# Fitting a nanobody to Hypoxic response protein 1

How do you cover oily side chains when charged ones sit right beside them? Burying nonpolar surface is favorable, but taking water away from a charge is costly unless a partner replaces it. That is the problem at a largely helical site on our target, Hypoxic response protein 1 from Nitrosocosmicus.

Here is the target sequence, possibly one domain of the protein: MGLESIGISEIIKKDVKVIDQEQNIFAASKVMIDNSIGSVVIIDNNDSKNPVGIITERDVVRIVSTFSLSDLEVPIRELMSNPLITLSQNASVLDAMKLMYERKIRRVIVLEGNTLSGIVTEHDLFKLLMSNRELITTVIAPDSPIPQKELYEDFSHFWFSNSFYK

And here is the starting nanobody: QVQLVESGGGLVQPGGSLRLSCAASRSVALFLYMGWYRQAPGKERESVASHSRGGNPEYADSVKGRFTISRDNAKNTVYLQMNSLKPEDTAVYYCTTERFRDDQESWGQGTQVTVSS

Predicted structure:
Amino acid sequence: MGLESIGISEIIKKDVKVIDQEQNIFAASKVMIDNSIGSVVIIDNNDSKNPVGIITERDVVRIVSTFSLSDLEVPIRELMSNPLITLSQNASVLDAMKLMYERKIRRVIVLEGNTLSGIVTEHDLFKLLMSNRELITTVIAPDSPIPQKELYEDFSHFWFSNSFYK
Amino acid sequence: QVQLVESGGGLVQPGGSLRLSCAASRSVALFLYMGWYRQAPGKERESVASHSRGGNPEYADSVKGRFTISRDNAKNTVYLQMNSLKPEDTAVYYCTTERFRDDQESWGQGTQVTVSS
């Protein structure tokens, strides 16, 4: 069974923590710490709670190194990553892997229509591969739909990045 | 994306002063770069004043000592204070910014400054 045949429903995390776009980065940081998570999805409470952006722990570090504390009393919509990079809940594992590589991201938001359905992470994809010997063989085969350069780069990032386990 | 609206232009006598304002639709506290450019009829647009975050303000030689760029985070506005105005300062003045997370500069529509006796 190829990567194209396995849906992301196998690895989606449905309990996604959110915060409203009018709150600030300090509130978002607290959500991350309180829930032991590395990212928070930003929603628009005034537009059917549609997801509009994301912020990660790495983003927080970058932002606080760039701006003074007084500069950061702004709504998080000013600081978040947007537009969201998303997949349909019907997407395959291969679709998720390609998107993460092409966009250089470690997690993808999953929508059902415009409704937040969940999140898929690079860590979860790696765990699926490591727990499934035949999938590993498919990924590394000469006729693999995953370019070998991309596989090597993701593997290198795994070994050199402490944020992989978040 | 950020929208910029310049104001404060007008007709002024040589030696006079004007303060240009650039109202922004997004927080100016998060600008990485802010600048003022001008374009006189028949001439290319030229940088007048600029300020990159972490650096010092920079000015064109022709306006150095007379013009000052600044910002007011509470009013969400960037300013250009223009003193000791000369006829050669006559131009349309444009505000521009580069903001955190944006890939491209944003530009306003411009405000006319005319220095004439």

Every structure and outcome here is a prediction, with no affinity measurement behind it. Numbering runs sequentially along each chain, without an antibody scheme. Each mutant is made from the best design so far, which we call the template, and the swaps fall in the nanobody's binding loops, CDR1, CDR2 and CDR3.

## The binding loops

The starting design has no reliable placement on the target, so we cannot say what its residues touch. We begin with leucine 32 to methionine in CDR1 and arginine 101 to tyrosine in CDR3. This mutant ranks lower. Its placement is uncertain too, so no contact explains the result.

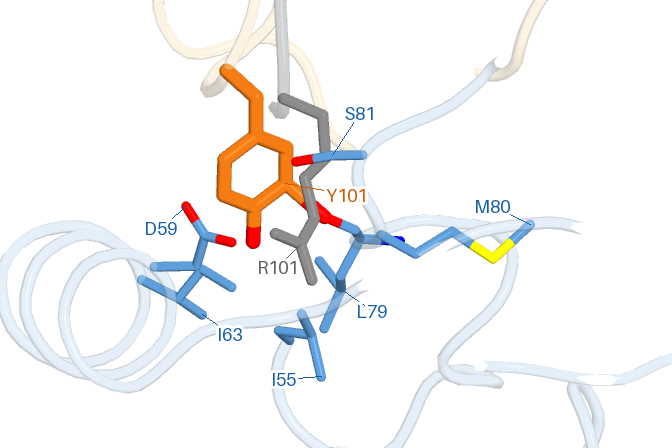
Arginine 101 to tyrosine near target Asp59, Leu79 and Ser81, with the old binder laid onto the new pose, the old side chain gray, the new one orange and target residues blue. In every panel, a dashed line is a polar contact in that particular model; the description keeps to bonds found in a majority of the models.

Next come leucine 30 to valine in CDR1 and arginine 99 to glutamate in CDR3, which shorten one side chain and reverse a charge. The pair is predicted to impair binding, and the interface stays unresolved.

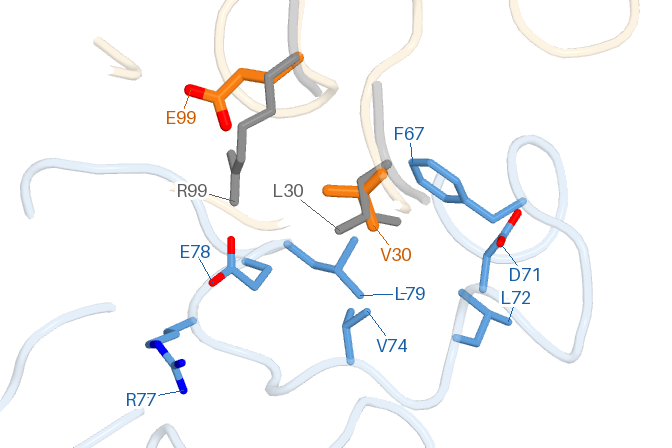
Leucine 30 to valine and arginine 99 to glutamate, with target Phe67, Arg77 and Glu78.

Now we remove two positive charges, with arginine 53 to leucine in CDR2 and arginine 101 to serine. This is expected to be a weaker binder, again with no dependable structure to tell us why.

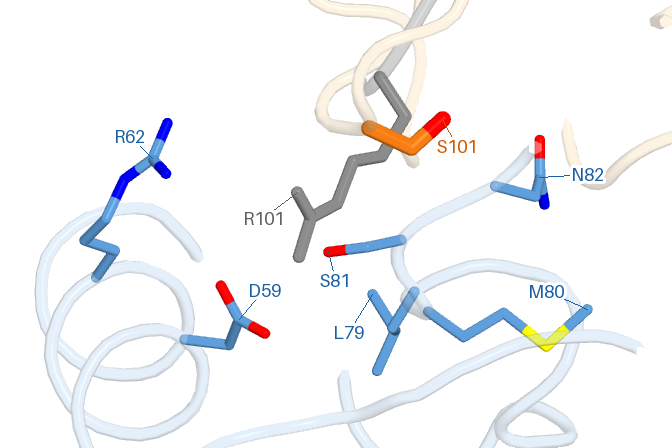
Arginine 101 to serine, with target Asp59, Arg62 and Ser81.

What about leucine 32 to methionine alone? It ranks about the same, and we keep the template. That suggests the tyrosine swap at 101 is the liability in our first mutant.

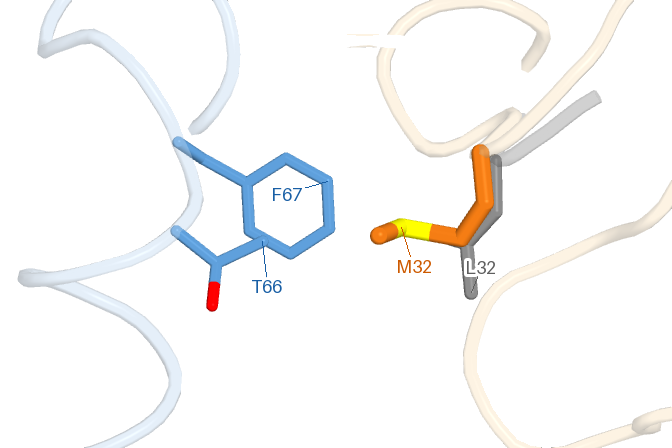
Leucine 32 to methionine, with target Thr66 and Phe67.

Take leucine 32 to tryptophan with arginine 101 to leucine. Together they are predicted to destabilize the complex. The pose remains unclear, but losing the binder's Arg101 is becoming a common thread.

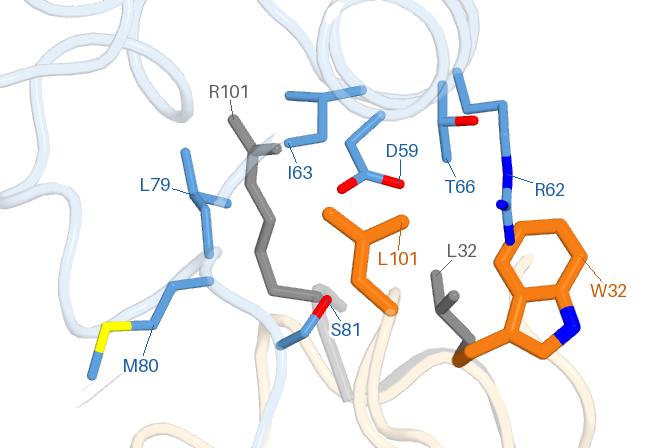
Arginine 101 to leucine and leucine 32 to tryptophan near target Asp59 and Thr66, with the old binder laid onto the new pose.

Alanine 29 to histidine and phenylalanine 100 to tryptophan add bulk to CDR1 and CDR3. The mutant ranks lower, with no trustworthy contacts to interpret.

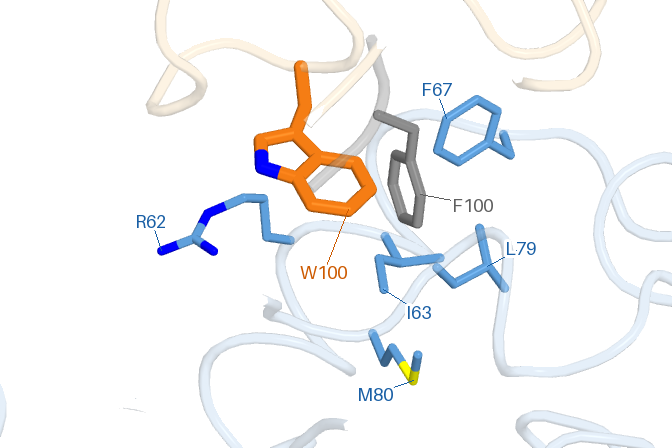
Phenylalanine 100 to tryptophan near target Ile63, Phe67 and Leu79, with the old binder laid onto the new pose.

Arginine 99 to valine puts a small, branched side chain in place of a long, charged one. It is predicted to improve binding, and this mutant becomes the template. We now have a credible pose, yet Val99 makes no lasting contact with the target. The benefit may be indirect, perhaps through the shape of CDR3.

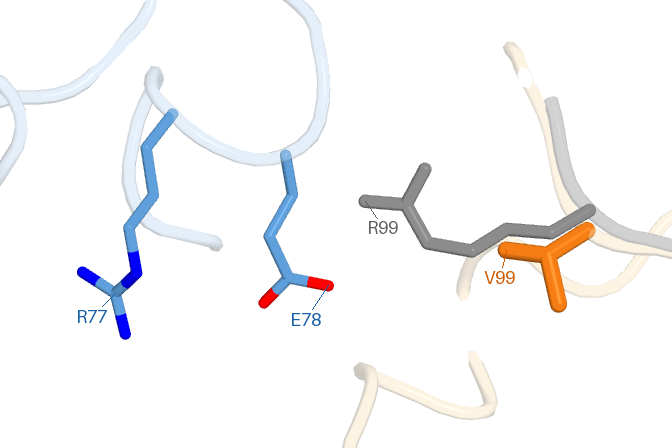
Arginine 99 to valine, with target Arg77 and Glu78.

## Around the target's Phe67 and Glu78

The binder's Leu30 rests against target Phe67, Val74, Glu78 and Leu79. We change leucine 30 to phenylalanine, and the mutant ranks far lower. The pose becomes uncertain, plausibly because a rigid ring is too bulky for this spot.

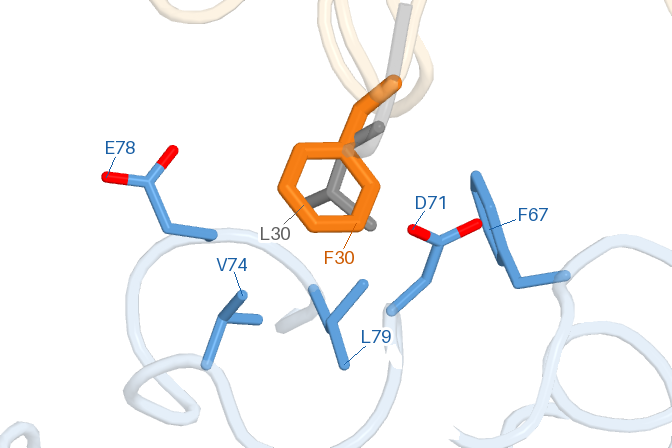
Leucine 30 to phenylalanine, with target Phe67, Val74, Glu78 and Leu79.

Now combine serine 27 to aspartate, alanine 29 to lysine and arginine 101 to lysine. In the template, Ser27 touches target Val74 and hydrogen-bonds to Glu78, while Ala29 meets target Asp71. Arg101 forms a salt bridge with target Asp59 and hydrogen-bonds to Ser81 and the backbone of Leu79 and Met80.

This is expected to be a much weaker binder, and it has no clear placement. Aspartate may repel Glu78, and lysine may not reproduce arginine's spread of hydrogen bonds, but we cannot separate the swaps.

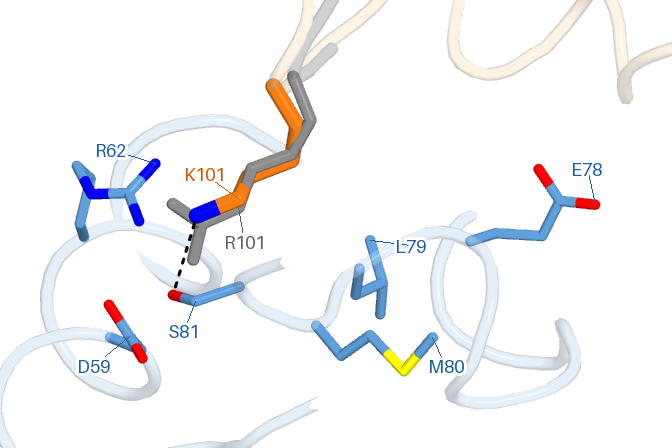
Arginine 101 to lysine, with target Asp59, Leu79, Met80 and Ser81.

Next we try arginine 26 to phenylalanine with leucine 32 to isoleucine. The binder's Arg26 holds target Glu78 by a salt bridge and a hydrogen bond to its backbone, and Leu32 leans on target Phe67. The swaps are predicted to destabilize the complex. The pose is no longer reliable, and the lost charge pair is one likely cause.

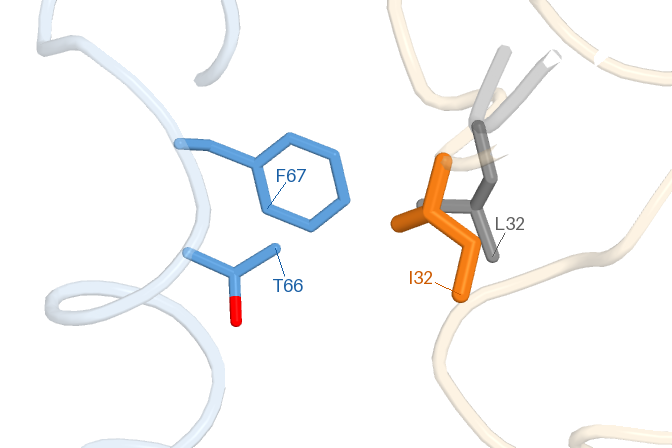
Leucine 32 to isoleucine, with target Thr66 and Phe67.

Consider leucine 30 to isoleucine with arginine 53 to histidine. Both old residues touch target Phe67, and the arginine also pairs with target Asp71. The mutant ranks lower and cannot be placed with confidence. Histidine, shorter and mostly neutral, probably cannot keep that salt bridge.

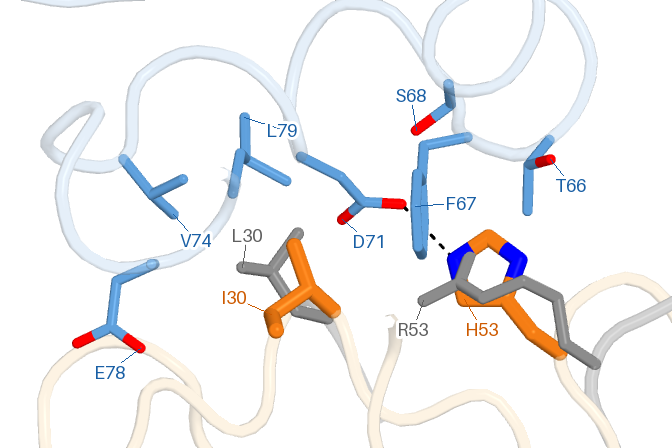
Leucine 30 to isoleucine and arginine 53 to histidine, with target Phe67 and Asp71.

## The patch at the target's Ile63, Phe67 and Leu79

The binder's Phe100 lies on this nonpolar patch. We change phenylalanine 100 to asparagine and, at the partner of target Glu78, arginine 26 to glutamine. This is predicted to impair binding severely. No dependable pose remains, perhaps because an oily contact and a salt bridge go at once.

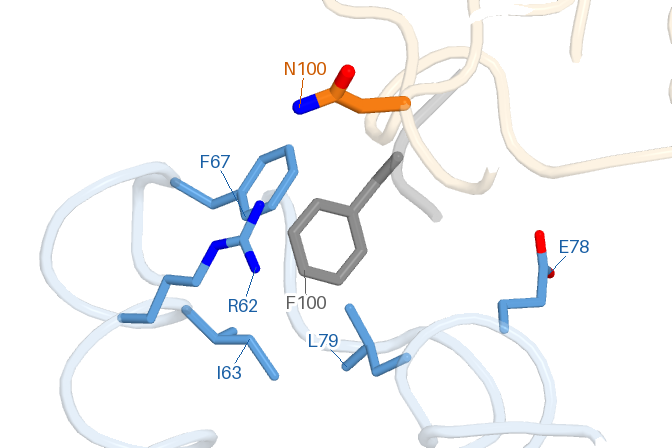
Phenylalanine 100 to asparagine near target Ile63, Phe67 and Leu79, with the mutant laid onto the earlier pose.

Now take leucine 30 to valine with phenylalanine 100 to tryptophan, where both old residues touch target Phe67 and Leu79. The pair is predicted to stabilize the complex, and both swaps enter the template.

Trp100 keeps the patch covered, reaches target Arg62 and Thr66, and hydrogen-bonds to the backbone of Leu79. Its ring carries an NH donor that phenylalanine lacks. Val30 retains only target Phe67 and Glu78, and the binder's Ser27 trades its side-chain hydrogen bond to Glu78 for a simple contact.

Each swap has appeared before in a lower-ranking mutant, with another partner and without Val99. Context seems to matter, and the smaller valine may leave room for the larger ring.

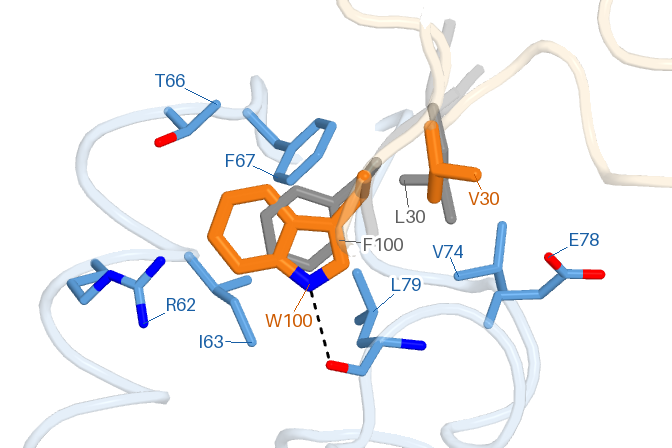
Phenylalanine 100 to tryptophan and leucine 30 to valine, with target Arg62, Ile63, Thr66, Phe67 and Leu79.

At those same contacts, we try valine 30 to threonine and tryptophan 100 to isoleucine. The mutant ranks far lower, and its placement is unclear. A hydroxyl may be unwelcome beside target Phe67, and isoleucine offers neither tryptophan's broad face nor its donor.

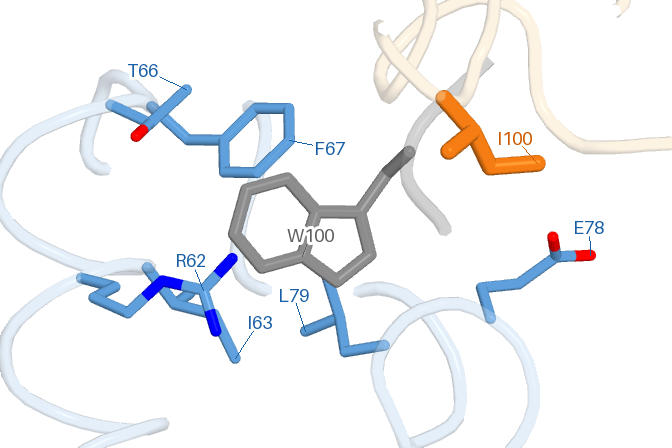
Tryptophan 100 to isoleucine near target Ile63, Phe67 and Leu79, with the mutant laid onto the earlier pose.

## Along CDR1

The binder's Ala29 sits against target Asp71, and its Leu32 against target Phe67. We change alanine 29 to serine and leucine 32 to phenylalanine. The result is expected to be a much weaker binder. Crowding is possible, but without a reliable pose that is a guess.

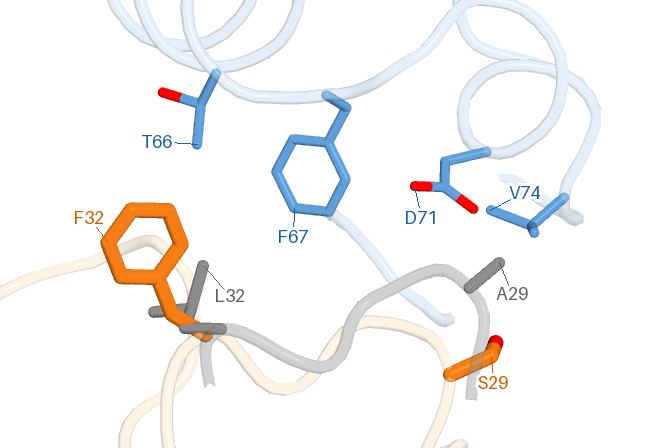
Alanine 29 to serine and leucine 32 to phenylalanine, with target Phe67 and Asp71.

Next are serine 27 to lysine and, in CDR2, serine 52 to arginine. Ser27 touches target Glu78 and hydrogen-bonds to it through its own backbone, while Ser52 has no consistent target partner. The mutant ranks higher and becomes the template.

Lys27 keeps those interactions and adds contact with target Val74, whereas Arg52 finds no steady partner. Extra positive charge may suit the nearby acidic residues, though neither swap makes a salt bridge and neither is tested alone.

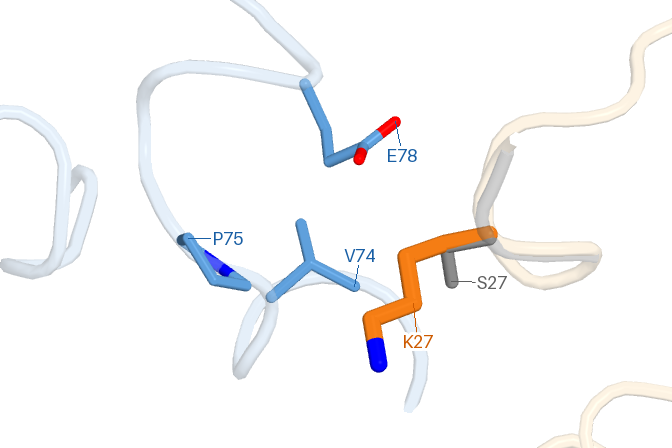
Serine 27 to lysine, with target Val74, Pro75 and Glu78.

Now we combine phenylalanine 31 to isoleucine, leucine 32 to methionine and valine 99 to phenylalanine. Of the old residues, only Leu32 consistently touches the target, at Phe67. The set is predicted to improve binding, and we carry all three forward.

Met32 reaches target Thr66 as well as Phe67, while Ile31 and Phe99 make no lasting target contact. Methionine's flexible chain may fit better here. But it makes no clear difference in the starting design, so we cannot give it sole credit.

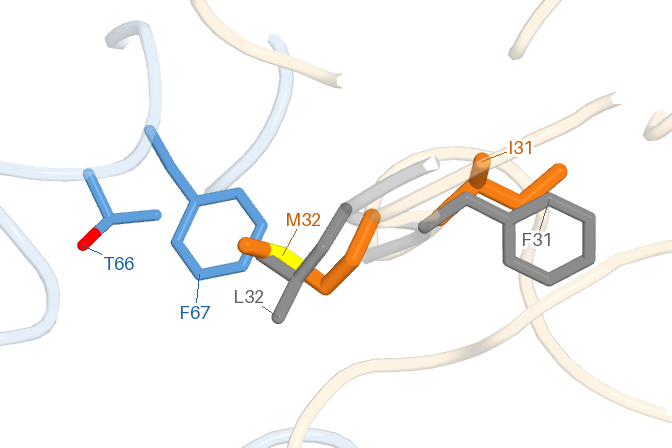
Leucine 32 to methionine and phenylalanine 31 to isoleucine, with target Thr66 and Phe67.

We then change methionine 32 to leucine at that same contact, along with glutamate 105 to leucine at a CDR3 position with no steady target partner. These swaps are predicted to destabilize the complex greatly. Leu32 keeps target Phe67 but loses Thr66, and Leu105 gains no contact. That fits a role for methionine, although so small a contact change may not explain so large a drop. Glu105 could matter to the loop itself.

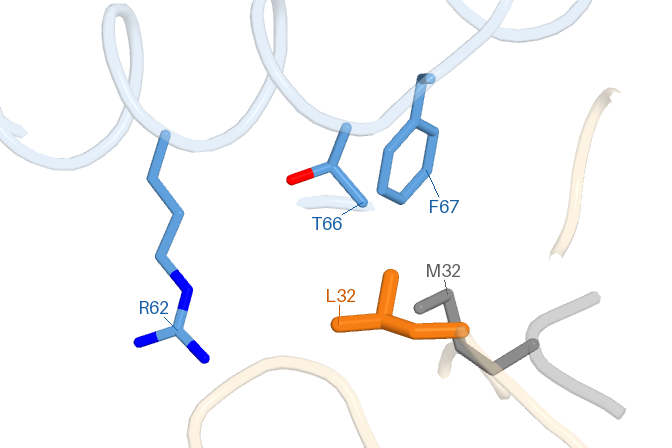
Methionine 32 to leucine, with target Arg62, Thr66 and Phe67.

## The whole interface

The best design carries Lys27, Val30, Ile31, Met32, Arg52, Phe99 and Trp100. It ranks far higher than the start, and its interface is predicted with moderate confidence.

Here is its sequence: QVQLVESGGGLVQPGGSLRLSCAASRKVAVIMYMGWYRQAPGKERESVASHRRGGNPEYADSVKGRFTISRDNAKNTVYLQMNSLKPEDTAVYYCTTEFWRDDQESWGQGTQVTVSS

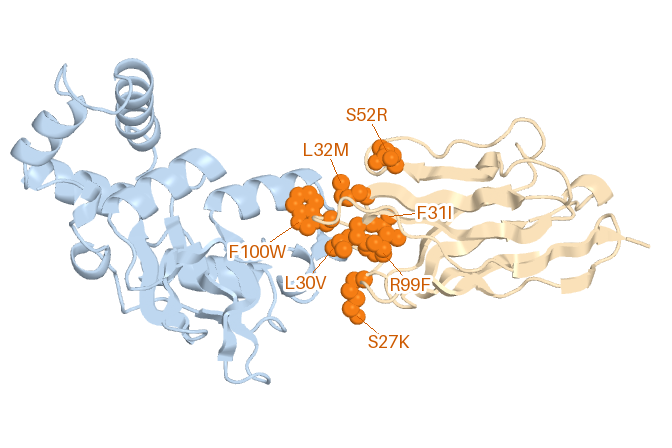
The final complex, with the target pale blue, the binder pale orange and side chains that differ from the start as orange spheres.

So what does this target want? The predictions favor nonpolar cover around its Phe67: a compact valine at binder position 30, a flexible methionine at 32, and a tryptophan at 100 that also hydrogen-bonds to the backbone of target Leu79.

Around that center, they favor positive partners for the target's acids. The binder's Arg26 pairs with target Glu78, which Lys27 also touches. Its Arg101 pairs with target Asp59, despite the like charge of target Arg62 nearby. Its Arg53 and framework Arg71 both pair with target Asp71, which also takes a hydrogen bond from framework Asn73 and touches the binder's small Ala29.

The predictions disfavor phenylalanine at position 30. With less certainty, since the swaps come in groups, they also argue against aromatic rings at 32, smaller side chains at 100, and replacing Ala29 or the arginines at 26, 53 and 101.